Q: The target is an SGNH hydrolase-type esterase domain-containing protein from an unclassified Paenibacillus.

Its sequence: MNELPSGATDLFERAYRHLLEETREVLPDTKLVLCEPFILEVGTLADNWVGWSRKLSDYREIVRQLSGEFGTVHVPLQAAFDRAASQTDAAYWLWDGVHPTAAGHALIAGEWLAAVKLF

The starting antibody Fv, numbered sequentially along each chain: VH: QVQLVQSGAEVKKPGSSVKVSCKASGGTFKKYTYSWVRQAPGQGLEWMGRIMAAFDITNYAQKFQGRVTITADESTSTAYMELSSLRSEDTAVYYCASTRAGYGRLPWALEIWGQGTMVTVSS VL: DIQMTQSPSSLSASVGDRVTITCRASQGIRSYLAWYQQKPGKAPKLLIYDASKLQTGVPSRFSGSGSGTDFTFTISSLQPEDIATYYCQQGSRGTFTFGGGTKVEIK

The two are predicted to dock like this:
């Protein structure tokens, strides 16, 4: 089981919140856009998919809650990649399950623009 | 600015549920957050939770977690608060309140308020 | 949840007096504090956000100051129409918490 200790997610949340607080103080009128972290079941990630998926789900929920706390734009990237991977092999979008291909980058850009357009 | 108009007063029995509506007009519904705040007779203000309508992101006060559900319906520009397992101490005026989302400046202030909805819980 | 201790719970003052209300947070909330006025039978009205910034349309006799844990709300010259209950509200950490309120009356 390759899960991070619970302290790691606490550190991530505190650090991310601090970054957002500092950003609001320096750039109070700037539209903030928070993107979900994402992975797909490719290569070495497939070797312990349950572990990786659970870990990422914890971080994704933190980002989602921070979006609500700070009233930011939220880009639901994991769901977007999951839908894309149901249509085409996952490596077409994320060549190692983490890093986007050209198609993966286009997907990210499209989802980002769609979310920003709501505001 | 958006204007908030709430549903009418309700009388409920203990153990039942109530669903209060908050219709937004004069603005773009999805660009706002919608909070619910209650006030028992002679008492102070108590925040219950909010929804960020554009993304269906909700946050609830710990006291109400598990009993409150806040939803939003873009097609009718209406936010809802449903409180279940009602008790006599849930008798209160329930307010909806909102502020603009998408910017880092005012997401934690309650800029616009509805007129309030009296909910009376009695046997 | 962050606790807000508001004092005093009530006060009585003469027209023209300077009125001061304080709020203390149980932990640091930076400047994520708002002040509201509520008149009997009415919804609350936002007066001050970001601890010290005056909401549009609010008279300049109202002001706020503070950061971290200690915050002050001031009415520089009390007017008859300022009879109301005043609330502070913190917005840090994704949830909101109100202070207990301060009822302001004219002597």

A: All structures and effects on binding described here are computed by a prediction model, and none is measured in a laboratory.

Q: What does heavy-chain T33Y + light-chain G91F + light-chain R93K do in the first round?

A: It scores above the starting design and becomes the incumbent. In CDR-H1, T33 has no lasting contact, whereas Y33 lies against target G68 and hydrogen-bonds to the backbone of G68 and G71. Glycines leave the backbone exposed, which suits a flat ring with a hydroxyl tip. In CDR-L3, F91 reaches target E69, which G91 does not. K93 rests against target R17, where R93 has a close like-charge encounter, though the backbone hydrogen bond to E69 disappears.

Elsewhere, heavy-chain M52 and A101 gain contact with target F119, and heavy-chain I57 with G68. Heavy-chain G102 and P107 lose their contacts with target G71 and F70. The three edits arrive together, so none can take the credit alone.

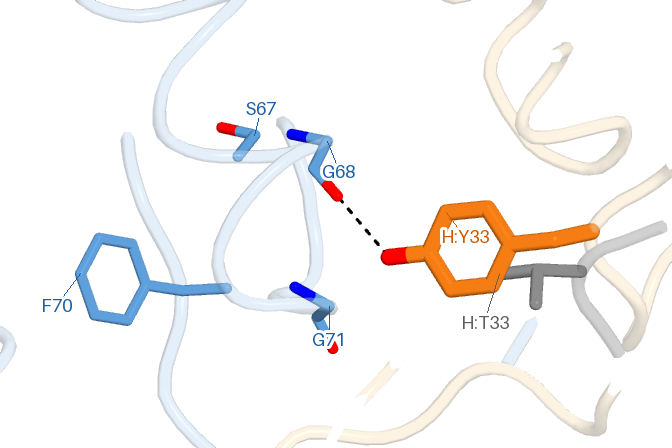
Heavy-chain T33Y beside target S67, G68, F70 and G71, with the old side chain in gray, the new one in orange and target residues in blue. The close-ups each come from a single predicted structure, whose polar contacts are dashed; a bond that most other predictions lack is treated as absent in the text.

Q: What happens with heavy-chain A54V?

A: The modelled interaction gets stronger, and V54 joins the incumbent. This CDR-H2 alanine touches only target F119, while valine reaches both L118 and F119. The extra methyl groups probably cover more of this hydrophobic patch at the end of the target chain.

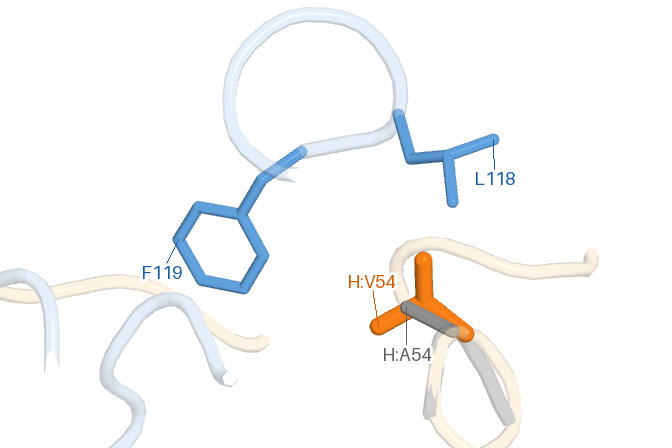
Heavy-chain A54V next to target L118 and F119.

Q: And heavy-chain I57Y?

A: It scores far below the incumbent and is dropped. I57, also in CDR-H2, nestles against target R64, G68 and H74. With tyrosine there is no reliable placement of the antibody, so no new contacts can be read. The site may depend on isoleucine's particular shape and nonpolar surface, which a long ring with a hydroxyl does not reproduce.

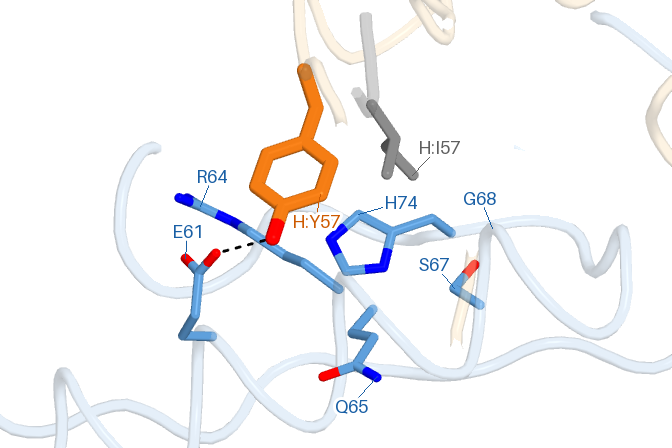
Heavy-chain I57Y among target E61, R64, Q65, S67, G68 and H74.

Q: How does heavy-chain R50M + M52T + P107N fare?

A: The modelled interaction gets much weaker, and the incumbent stays. In CDR-H2, R50 only grazes target G68 and E69, while M52 lies against G71 and F119. P107, in CDR-H3, has no stable contact. The variant's position on the target is uncertain. A short, polar threonine might fail to span methionine's contacts, but removing the arginine's charge or the proline's rigidity could matter too.

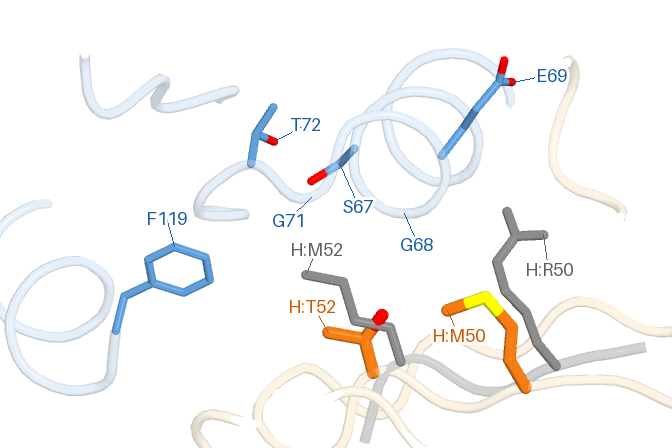
Heavy-chain M52T and R50M with target S67, G68, E69, G71, T72 and F119.

Q: Next is heavy-chain Y33F + light-chain R30G + light-chain Y32W. What is the result?

A: This scores well below the incumbent and is discarded. No dependable complex emerges. Phenylalanine lacks the hydroxyl that Y33 offers to the backbone of target G68 and G71. In CDR-L1, glycine removes R30's salt bridges to target E21 and E25, and tryptophan adds bulk where Y32 just brushes E21 and R24. Lost polar contacts are a plausible cause, though this round cannot separate the edits.

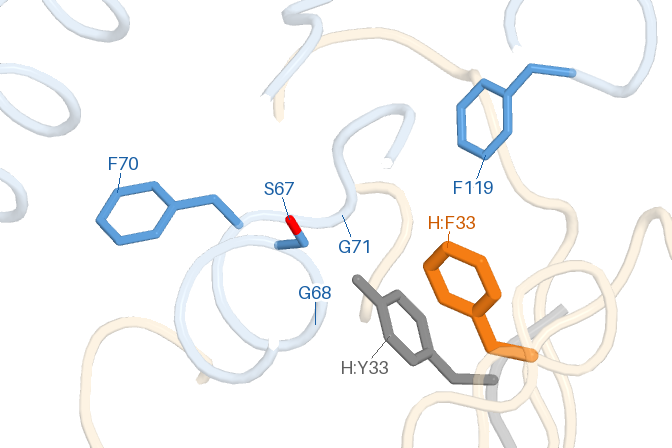
Heavy-chain Y33F near target S67, G68, F70, G71 and F119.

Q: What about heavy-chain I57D + heavy-chain Y103A + light-chain G94Y?

A: The modelled interaction gets far weaker, so none is kept. Again the antibody cannot be placed with confidence. Aspartate puts a charge where I57 supplies nonpolar packing. Alanine removes the CDR-H3 ring that lies along target D29, T30 and K31, and tyrosine enlarges a CDR-L3 glycine that hardly meets target E69. The result fits a sensitive position 57 without proving that edit responsible.

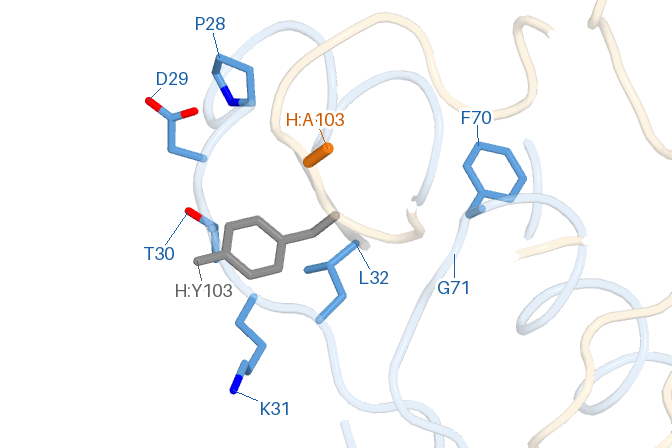
Heavy-chain Y103A, with the variant overlaid on the earlier design's pose, beside target P28, D29, T30, K31, L32, F70 and G71.

Q: What comes of light-chain I29R?

A: It scores above the incumbent and is carried forward. I29, in CDR-L1, makes no consistent contact. Arginine hydrogen-bonds to target H18 and forms a salt bridge with E21, and heavy-chain R50 also gains a hydrogen bond to the backbone of target G68. The target helix carrying E21, E22 and E25 presents an acidic face, which likely rewards another long, positive side chain.

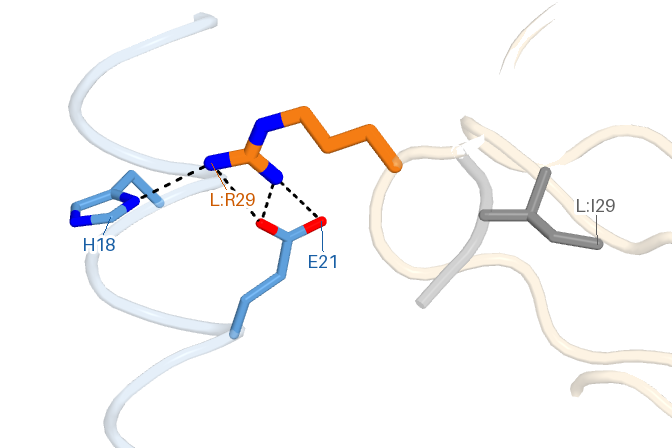
Light-chain I29R with target H18 and E21.

Q: How does heavy-chain N59W compare?

A: Its score falls far below the incumbent's, and N59 stays. This CDR-H2 asparagine only skims target Q65, while tryptophan presses against it. Heavy-chain Y103 gains contact with target D29, and heavy-chain Y33 loses its packing on G68. These modest shifts do not explain so large a drop, but they show that added contact need not improve a design.

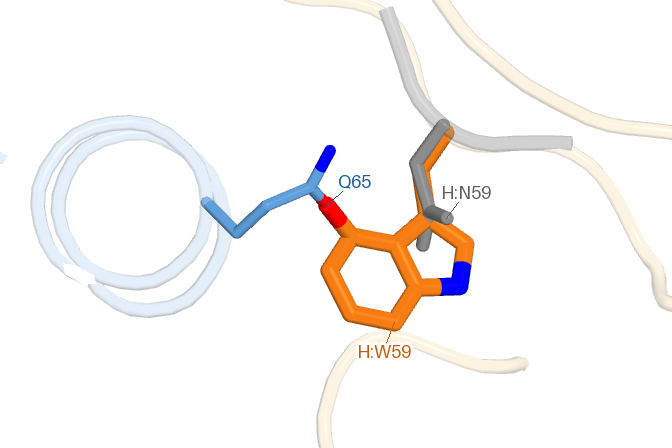
Heavy-chain N59W beside target Q65.

Q: And light-chain R30K?

A: It scores about level with the incumbent, which keeps R30. Arginine forms salt bridges with target E21, E22 and E25. Lysine retains the bridge to E25 and still lies against E21, while heavy-chain Y33 stops packing on target G68. A long, positive side chain seems sufficient here, with the exact pairing less important.

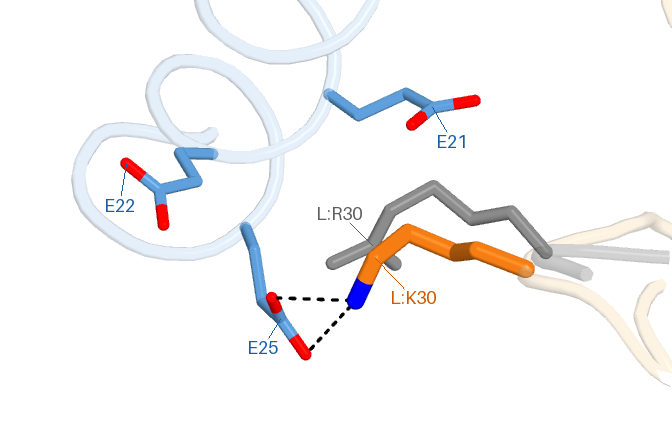
Light-chain R30K facing target E21, E22 and E25.

Q: What does heavy-chain K30W + M52Q + A101I do?

A: The modelled interaction gets much weaker, and the edits are set aside. K30 in CDR-H1 and A101 in CDR-H3 have only glancing contacts, with target L118 and F119 respectively, and both become bulkier. Glutamine makes M52's contact with target G71 and F119 polar. The variant has no trustworthy binding arrangement to inspect. Both polar replacements of M52 accompany large drops, which suggests a hydrophobic preference, but neither comes alone.

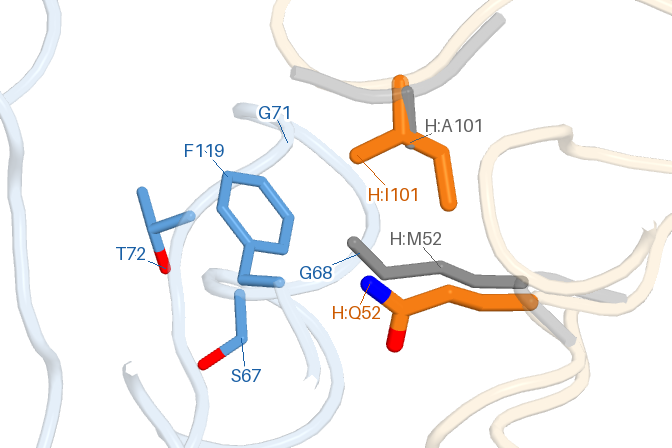
Heavy-chain M52Q and A101I, superimposed on the earlier design's pose, near target S67, G68, G71, T72 and F119.

Q: Where does heavy-chain I57S land?

A: Far below the incumbent, so I57 remains. Serine leaves the docking unresolved, and it is probably too small and polar to replace the packing against target R64, G68 and H74. Since the larger tyrosine also fares badly on its own, the position appears to need a medium-sized aliphatic side chain.

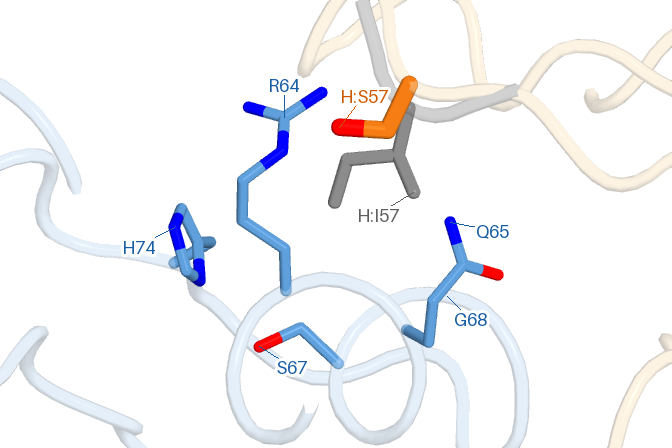
Heavy-chain I57S, laid over the earlier design's pose, with target R64, Q65, S67, G68 and H74.

Q: What happens with heavy-chain N59G + light-chain F91M + light-chain G94D?

A: The modelled interaction gets far weaker, and the incumbent is unchanged. G59 loses the faint contact with target Q65. M91 touches target E69 as F91 does, and D94 now sits against E69 too. Heavy-chain W108 gains a hydrogen bond to the backbone of target E69 and packing on F70. Placing aspartate beside glutamate may cost more than those contacts return. However, the tryptophan result suggests that heavy-chain position 59 is also sensitive, so the cause stays open.

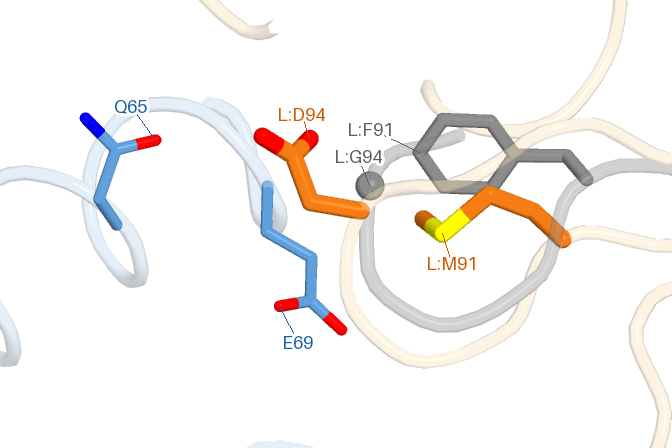
Light-chain G94D and F91M with target Q65 and E69.

Q: What about heavy-chain Y103I?

A: The score is essentially unchanged, and Y103 is retained. Tyrosine lies against target K31 and F119, whereas isoleucine meets D29 and K31. Heavy-chain Y33 loses its packing on target G68, and heavy-chain V54 its contact with F119. The ring appears dispensable when another sizeable nonpolar side chain can rest along K31.

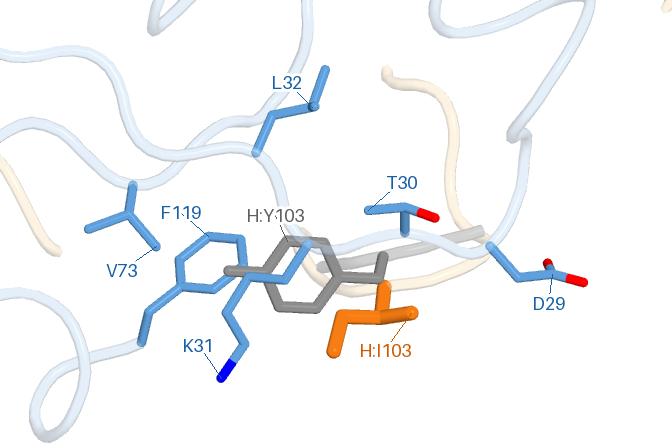
Heavy-chain Y103I among target D29, T30, K31, L32, V73 and F119.

Q: And heavy-chain V54I?

A: The modelled interaction holds about steady, so V54 stays. Both side chains touch target L118 and F119. Valine apparently covers the useful surface already, and the extra carbon is tolerated without benefit.

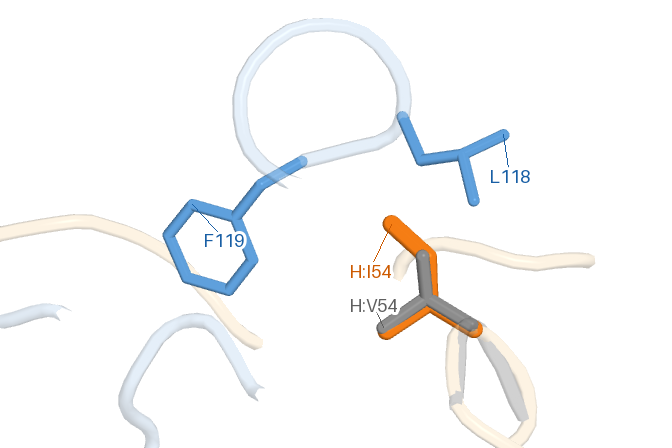
Heavy-chain V54I against target L118 and F119.

Q: Which design is best overall?

A: The incumbent from round seven, carrying heavy-chain T33Y + A54V and light-chain I29R + G91F + R93K. It scores far above the start, with a confidently predicted interface.

Its sequence: VH: QVQLVQSGAEVKKPGSSVKVSCKASGGTFKKYYYSWVRQAPGQGLEWMGRIMAVFDITNYAQKFQGRVTITADESTSTAYMELSSLRSEDTAVYYCASTRAGYGRLPWALEIWGQGTMVTVSS VL: DIQMTQSPSSLSASVGDRVTITCRASQGRRSYLAWYQQKPGKAPKLLIYDASKLQTGVPSRFSGSGSGTDFTFTISSLQPEDIATYYCQQFSKGTFTFGGGTKVEIK

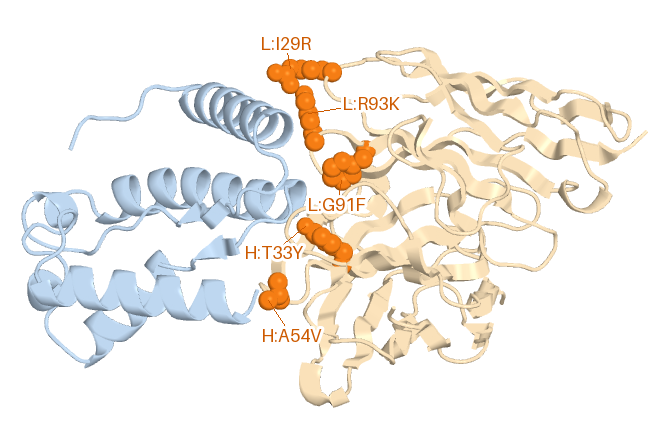
The whole final complex, with the target in pale blue, the binder in pale orange and side chains that differ from the start as orange spheres.

Q: What does this target want from a binder?

A: The predictions favor nonpolar heavy-chain packing: isoleucine at 57 against target R64, G68 and H74, valine or isoleucine at 54 against L118 and F119, and probably methionine at 52. Heavy-chain F55, never edited, covers target V73, H74, A115 and F119, while heavy-chain 103 accepts tyrosine or isoleucine. Heavy-chain Y33 and R50 supply hydrogen bonds to the exposed backbone around target G68.

On the light chain, the predictions favor positive charge toward the acidic helix, with arginine at 29 and arginine or lysine at 30. Light-chain F91 and K93 meet target E69 and R17, though their support, like that for heavy-chain Y33, comes only from combined edits.

The clearest things to avoid are tyrosine or serine at heavy-chain 57 and tryptophan at heavy-chain 59. With less certainty, the predictions also disfavor polar residues at heavy-chain 52, stripping the hydroxyl from heavy-chain Y33 or the charge from light-chain R30, and an acidic side chain beside target E69.